Nanobody mutations at a helical surface of Streptococcus sanguinis cingulin

Target, cingulin from Streptococcus sanguinis: MLDRKERQKLDDAHDLRLKQFFRAEVILDSRMEEFEQHSHGLMEKVMEAFRAVPDASASPYLYKLEENLHDYRKEYNGMIDDILEQRYHENRSYYQKLDEK

Starting nanobody (VHH): QVQLVESGGGSVQAGGSLRLSCAASGTTFFILAMGWFRQAPGKEREGVAALFTDDGETYYADSVKGRFTVSLDNAKNTVYLQMNSLKPEDTALYYCAAGKLFVGDLLSPDNYDYWGQGTQVTVSA

The two are predicted to dock like this:
Amino acid sequence: MLDRKERQKLDDAHDLRLKQFFRAEVILDSRMEEFEQHSHGLMEKVMEAFRAVPDASASPYLYKLEENLHDYRKEYNGMIDDILEQRYHENRSYYQKLDEK
Amino acid sequence: QVQLVESGGGSVQAGGSLRLSCAASGTTFFILAMGWFRQAPGKEREGVAALFTDDGETYYADSVKGRFTVSLDNAKNTVYLQMNSLKPEDTALYYCAAGKLFVGDLLSPDNYDYWGQGTQVTVSA
């Protein structure tokens, strides 16, 4: 059985790591949302610019913007998955330490 | 992929100042922390200063508090280390580092995924 000071140190470290995972998730969510809004705004600007140029196509530029947004979403999903995996391992490690004698 | 290039190192007399720069390129959108580390000959790499990239909250080693300032220019994707009141014990190879995800202490090298090549700082007595 851990003494009171040893248990408190374990709990404080565990709480800090959980807060760091949550902070990372919140930051990533906010940045991805802002990037999506920015990307859609650029797509609207491209479409507007090409309305006045009947001999040119917006499609290559819109495709590039959509591809870039897809690439960023893929990276974001990977980072969220990494956070979830690290949180799982942190919780498992913490409860193992509480069960050890 | 993130690439980090440090600059601004050099030789100064004790009491002098230097400003290090670290230009980040590549997929920096997902970098949550940036920091400065240093390594003197025969010593382990140690954290000097770091910040979170979302709000710029800063952390410093006790040995540099009040003398060094870390800052971020998001427009240039560049982190700076302003070093004032330099001492001979500040002599080291200084590294810029960037991390996508962190656990624990921002001054721990374990939280950083990308590293620069380093820039030398030499402080004469």

Residues were numbered sequentially along each chain, without an antibody numbering scheme. Nothing here was measured: the structures were predicted, and each outcome reflects how a model judged the variant's interface.

The site lay on target helices that mixed nonpolar and charged side chains. The binder's CDR1 loop met a largely hydrophobic patch including target Ile27, Met32, Phe35, Tyr72, Tyr76 and Met79, along with the charged Arg31 and Glu75. CDR2 presented acidic residues to target Arg23, while CDR3 reached target Arg17, Gln20 and Phe21 and the stretch from Glu75 to Gln86. Each variant was made from the best design so far, called the working design, and compared with it.

Variant 1. D54Y+V103I changed binder Asp54 in CDR2, which formed a salt bridge with target Arg23 and touched Ile27, and binder Val103 in CDR3, which lay against target Arg17 and Phe21. The modelled interface improved greatly, and both mutations were kept. Tyr54 spread across target Gln20, Arg23, Ala24 and Ile27, while Ile103 retained valine's partners. The salt bridges from binder positions 54 and 57 to target Arg23 disappeared. A broad ring may have suited this helix better than charge pairing, although the variant did not separate the two mutations.

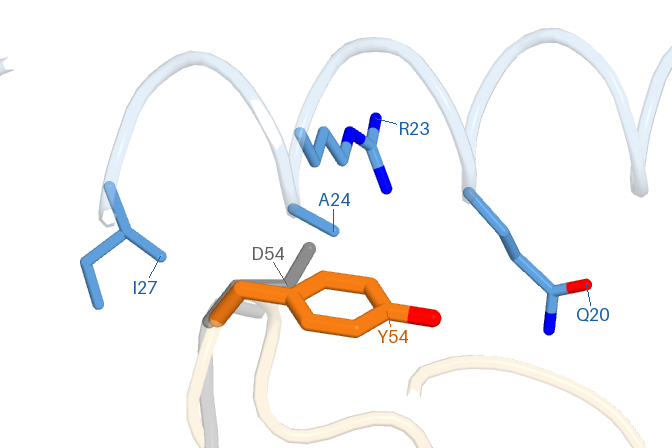
D54Y beside target Gln20, Arg23, Ala24 and Ile27, with the old binder laid onto the new pose, the old side chain gray, the new one orange and target residues blue. Each close-up shows one of several predicted models, with close polar atoms joined by dashes; only those that persist from model to model count as bonds in the text.

Variant 2. F29Y+T53Y altered binder Phe29 in CDR1, which sat among target Arg31, Met32, Phe35 and Tyr72, and binder Thr53 in CDR2, which grazed target Ile27 and Arg31. The calculation strongly disfavored the pair. The binder could no longer be placed reliably, leaving no new contacts to interpret. A hydroxyl in the nonpolar patch, crowding at position 53, or both could have been responsible.

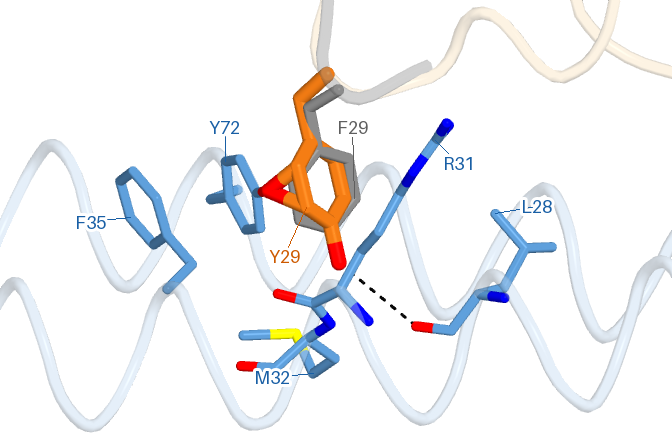
F29Y with target Leu28, Arg31, Met32, Phe35 and Tyr72.

Variant 3. T27R replaced a CDR1 threonine that made only glancing contact with target Tyr72. The modelled interface improved, and Arg27 joined the working design. It rested against target Tyr72 and formed salt bridges with target Asp71 and Glu75. Its length and positive charge probably let it use an acidic patch that threonine could not reach.

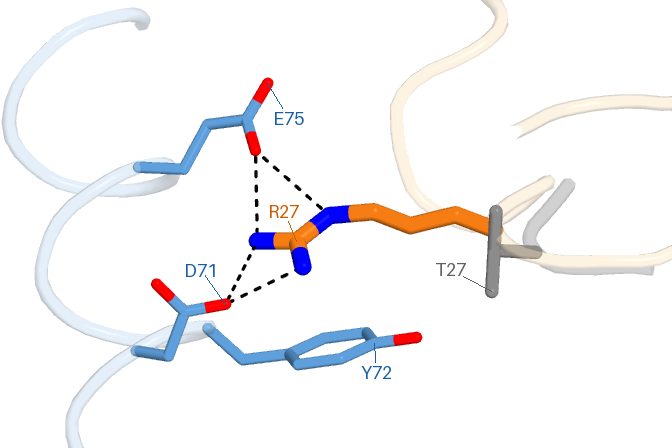
T27R with target Asp71, Tyr72 and Glu75.

Variant 4. F29L+F30L removed neighboring rings from CDR1. Binder Phe29 had contacted target Arg31, Met32, Phe35 and Tyr72, and binder Phe30 had contacted target Tyr72, Glu75, Tyr76 and Met79. This variant was disfavored by the calculation. Leu29 lost target Met32 and Leu30 lost target Tyr72, though their other partners remained. The leucines may have filled the patch less completely, but neither could be blamed alone.

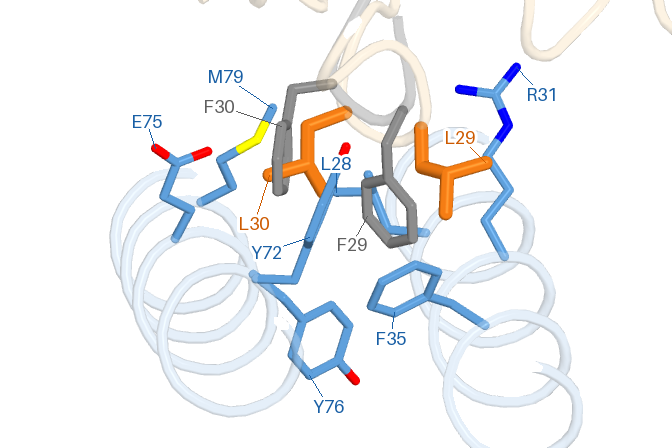
F29L+F30L with target Leu28, Arg31, Phe35, Tyr72, Glu75, Tyr76 and Met79.

Variant 5. F29Y, now on its own, added a hydroxyl to the binder ring lying against target Arg31, Met32, Phe35 and Tyr72. The modelled interface deteriorated. Tyr29 kept the backbone hydrogen bond to target Arg31 but lost contact with Met32, and binder Arg27 lost its salt bridge to target Asp71. The longer, polar-tipped ring probably fitted this patch poorly. The steeper decline in variant 2 suggested that T53Y had done additional harm there.

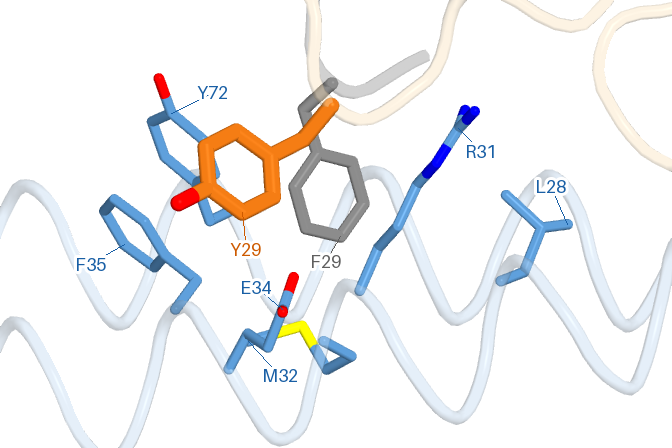
F29Y with target Leu28, Arg31, Met32, Glu34, Phe35 and Tyr72.

Variant 6. I31A shortened binder Ile31, a CDR1 residue whose contact was a backbone hydrogen bond to target Arg31. A large deterioration of the modelled interface followed. Ala31 only brushed that arginine. Since alanine has the same backbone groups, the isoleucine side chain may have acted indirectly, holding the loop in a shape that presented the bond.

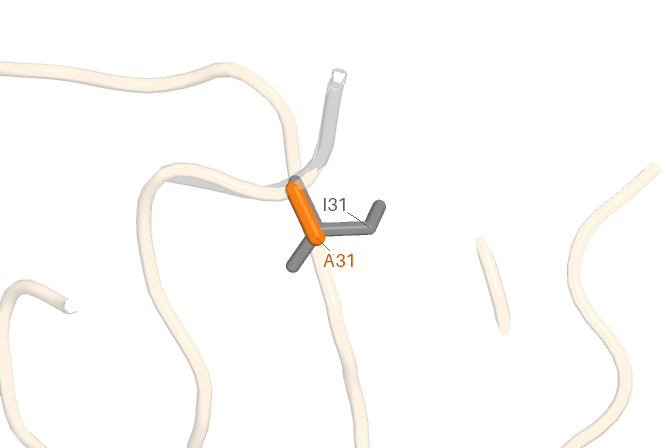
I31A, with no target residue near enough to be drawn.

Variant 7. F52W enlarged a CDR2 ring that lay just within reach of target Gln20. The modelled interface was essentially unchanged, and the working design kept Phe52. Trp52 made similarly faint contact, while binder Phe102 lost touch with target Ala24. The position seemed to have room for a larger ring without profiting from it.

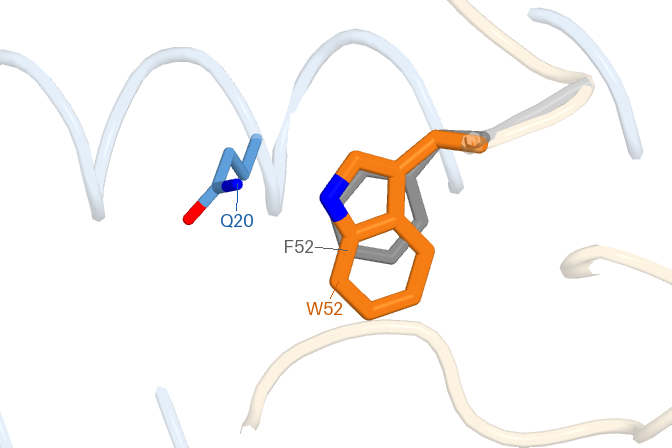
F52W with target Gln20.

Variant 8. L32K put a positive charge in place of CDR1 Leu32, which nestled against target Leu28 and Met79. It was strongly disfavored by the calculation, which gave no dependable arrangement of the complex. Burying a charge against these nonpolar residues, close to the positive target Arg31, would probably have been costly.

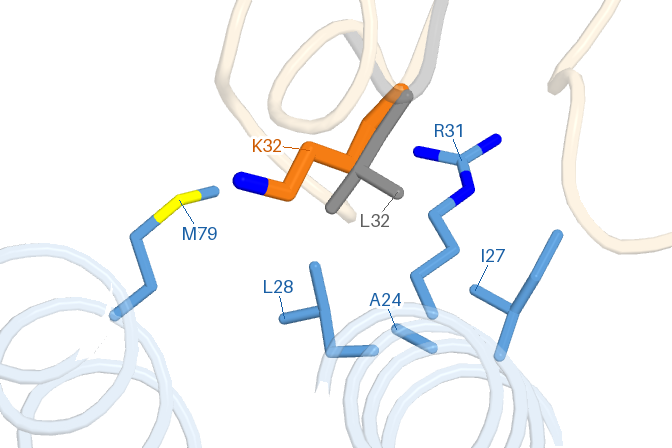
L32K laid onto the earlier design's pose, with target Ala24, Ile27, Leu28, Arg31 and Met79.

Variant 9. L32P exchanged the same binder leucine, the partner of target Leu28 and Met79, for proline. The modelled interface deteriorated sharply, and the binder's placement was again uncertain. Proline is uncharged, but it has less reach and restricts the backbone. Together, the two replacements suggested a need for a substantial nonpolar side chain on an undistorted loop.

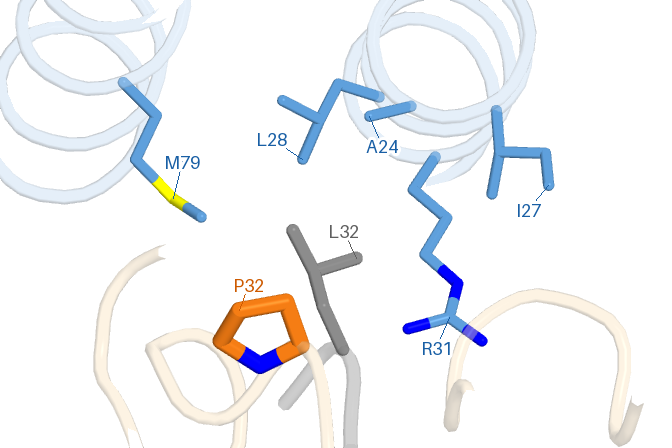
L32P with target Ala24, Ile27, Leu28, Arg31 and Met79.

Variant 10. F52Y added a hydroxyl to binder Phe52, the ring that skimmed target Gln20. The calculation showed no clear preference, so the mutation was not carried forward. Tyr52 remained at the margin of the same glutamine, where its hydroxyl apparently met neither a useful partner nor an obstacle.

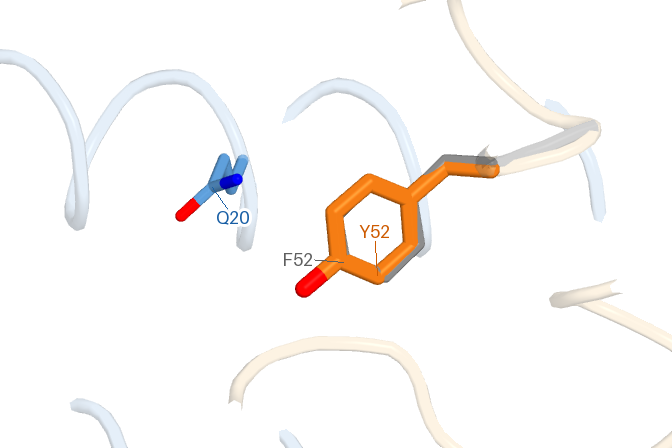
F52Y with target Gln20.

Variant 11. F52L swapped that binder ring, with its faint contact to target Gln20, for a branched aliphatic side chain. The calculation disfavored it heavily. Leu52 actually made closer contact with target Gln20, and binder Tyr54 gained a hydrogen bond to that residue's backbone. However, binder Ile31 and Thr53 lost their hydrogen bonds to target Arg31, and binder Arg27 lost its salt bridge to target Asp71. Because tryptophan and tyrosine had been tolerated, an aromatic ring here probably supported the surrounding loops.

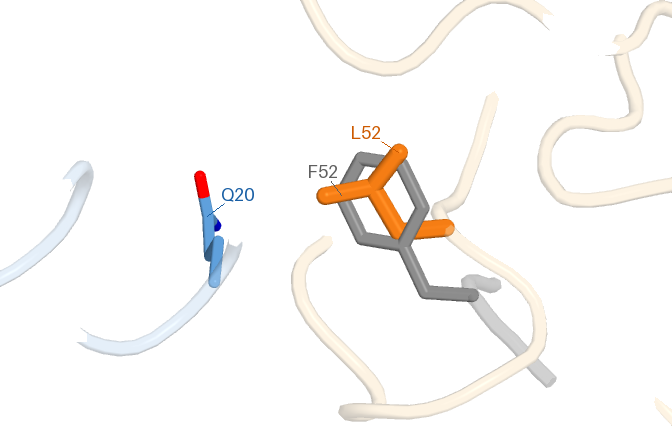
F52L with target Gln20.

Variant 12. Y54L replaced the CDR2 tyrosine covering target Gln20, Arg23, Ala24 and Ile27. The result was a much poorer modelled interface. Of those partners, Leu54 retained only Ile27. Among other shifts, binder Glu57 regained its salt bridge to target Arg23, while binder Lys100 and Phe102 lost target Met79 and Asp82, respectively. Hydrophobicity alone seemed insufficient at position 54, supporting the idea that the ring's coverage had mattered in variant 1.

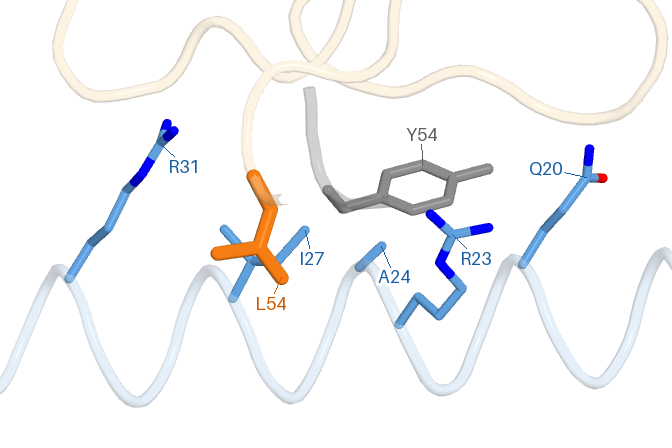
Y54L with target Gln20, Arg23, Ala24, Ile27 and Arg31.

Variant 13. I103T placed a smaller, polar residue in CDR3, where isoleucine leaned on target Arg17 and Phe21. The modelled interface held about level, and Ile103 stayed in the working design. Thr103 kept target Phe21, lost Arg17 and formed a hydrogen bond to target Gln20. The polar contact may have offset the reduced packing.

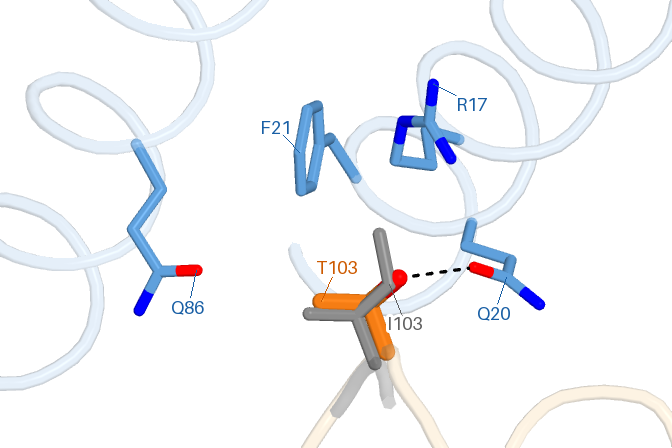
I103T with target Arg17, Gln20, Phe21 and Gln86.

Variant 14. F29I substituted isoleucine for the CDR1 ring seated among target Arg31, Met32, Phe35 and Tyr72. The calculation favored this variant, and it became the working design. Ile29 preserved all those contacts and the backbone hydrogen bond to target Arg31, although binder Arg27 lost its salt bridge to target Asp71. The contacts did not explain the gain. Isoleucine's shape may simply have fitted better; it retained target Met32, which leucine and tyrosine at this position had not.

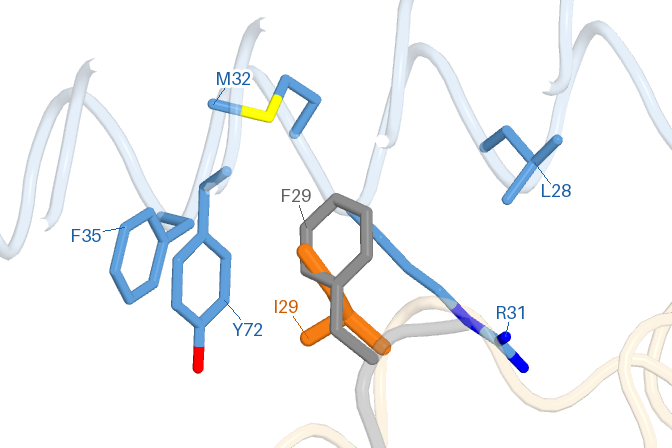
F29I with target Leu28, Arg31, Met32, Phe35 and Tyr72.

Variant 15. Y54Q introduced a flexible amide where binder Tyr54 spanned target Gln20, Arg23, Ala24 and Ile27. The modelled interface deteriorated greatly. Gln54 kept only Ile27 from that set and added a hydrogen bond to target Arg31. Binder Ile29, Leu32 and Asp55 lost target Met32, Met79 and Arg23, respectively, while binder Phe30 gained target Met32 and binder Arg27 recovered its bridge to target Asp71. As with leucine, the likely problem was the loss of a broad ring along the helix.

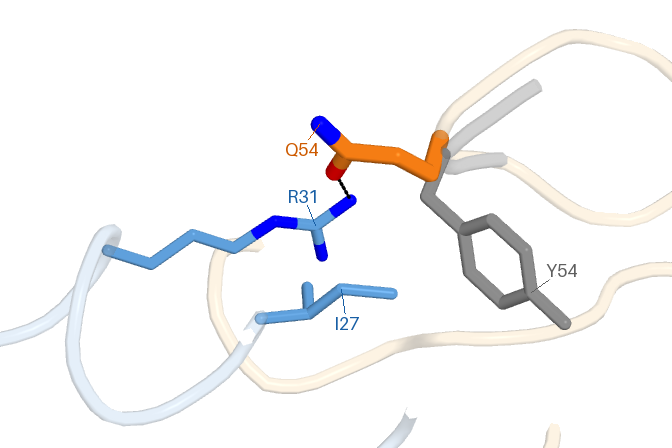
Y54Q with target Ile27 and Arg31, the old binder laid onto the new pose.

Variant 16. F30Y added a hydroxyl to CDR1 Phe30, which pressed against target Tyr72, Glu75, Tyr76 and Met79. This mutation was strongly disfavored by the calculation. Tyr30 kept those partners and added a hydrogen bond to the backbone of target Tyr72. Binder Arg27 regained its bridge to target Asp71, but binder Ile29 lost target Phe35. These changes hardly accounted for so large a decline, though accommodating the hydroxyl may have disturbed the neighboring packing.

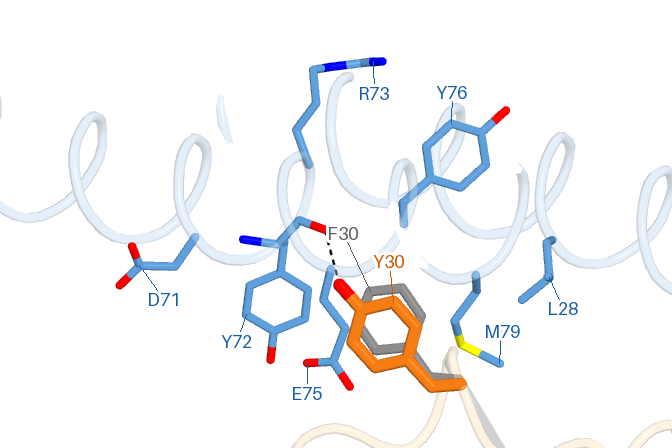
F30Y with target Leu28, Asp71, Tyr72, Arg73, Glu75, Tyr76 and Met79.

Variant 17. I31H set a polar ring in place of binder Ile31, whose backbone bonded to target Arg31. The modelled interface deteriorated severely, and no trustworthy binding geometry emerged. Taken with the alanine result, this suggested that size alone was not enough and that CDR1 relied on isoleucine's shape or nonpolar character.

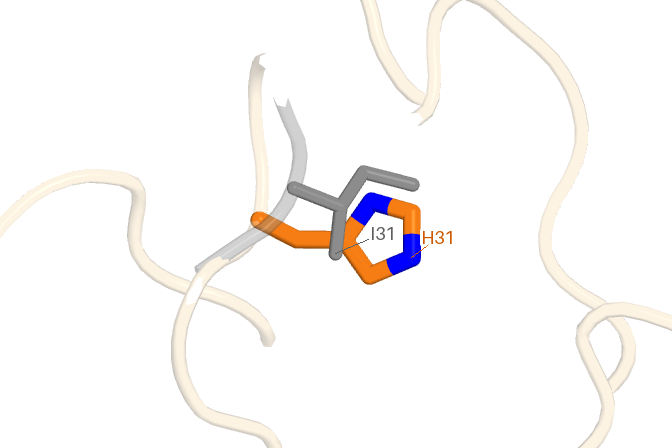
I31H, with no target residue near enough to be drawn.

Variant 18. Y59R changed a CDR2 tyrosine that lightly brushed target Gln20. The calculation neither favored nor disfavored it appreciably, and Tyr59 was retained. Arg59 made no consistent contact with the target. Elsewhere, binder Tyr54 gained a hydrogen bond to target Gln20, binder Ile103 came against the same residue, and binder Phe102 lost target Ala24. Position 59 was probably too peripheral for this exchange to matter.

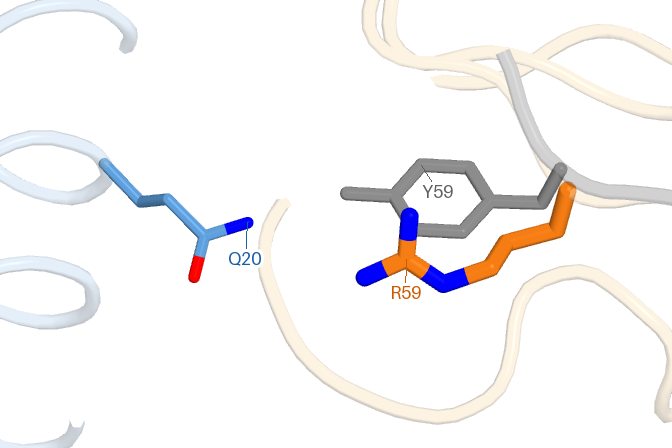
Y59R with target Gln20.

Variant 19. G26N gave a side chain to CDR1 Gly26, which lay at the fringe of target Tyr72. The modelled interface stayed much the same, and the mutation was not adopted. Asn26 found no lasting target partner, although binder Arg27 recovered its salt bridge to target Asp71. That bridge had come and gone without tracking the outcomes, so it was probably not decisive.

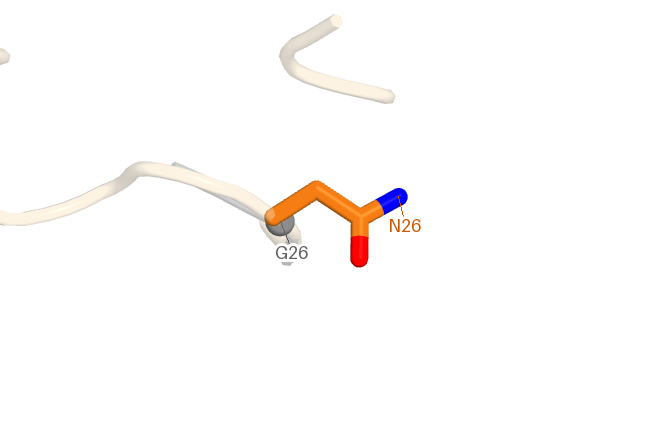
G26N, with no target residue near enough to be drawn.

The best design overall was variant 14, carrying T27R+F29I+D54Y+V103I. The calculation favored it greatly over the starting nanobody and predicted its interface with confidence.

Final design: QVQLVESGGGSVQAGGSLRLSCAASGRTIFILAMGWFRQAPGKEREGVAALFTYDGETYYADSVKGRFTVSLDNAKNTVYLQMNSLKPEDTALYYCAAGKLFIGDLLSPDNYDYWGQGTQVTVSA

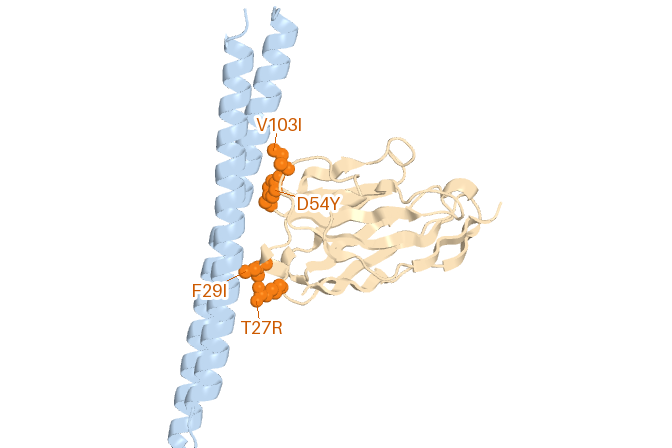
The whole final complex, with the target pale blue, the binder pale orange and the side chains that differ from the start as orange spheres.

The predictions favored a binder with a closely fitted, nonpolar CDR1: Ile29 against target Met32, Phe35 and Tyr72, Phe30 against target Tyr72, Tyr76 and Met79, and Leu32 against target Leu28 and Met79. Beside these, a long, positive side chain at binder position 27 joined binder Lys100 in pairing with target Glu75, while binder Thr53 and the Ile31 backbone hydrogen-bonded to target Arg31. In CDR2, the preference was for tyrosine at 54, covering the target helix from Gln20 to Ile27, and an aromatic residue at 52, probably as internal support. In CDR3, Phe102 contacted target Phe21, Ala24, Asp82, Ile83 and Gln86, although, like binder Lys100, it was never varied. Binder positions 26, 59 and 103 tolerated the replacements tried singly.

The predictions argued against adding ring hydroxyls at binder positions 29 and 30 or placing leucine at both, against lysine or proline at 32, and against giving up the ring at 52 or 54. They also disfavored alanine or histidine at 31 and, less certainly, tyrosine at 53. Overall, they favored preserving nonpolar fit and the side chains likely to shape the loops over gaining an extra hydrogen bond or salt bridge.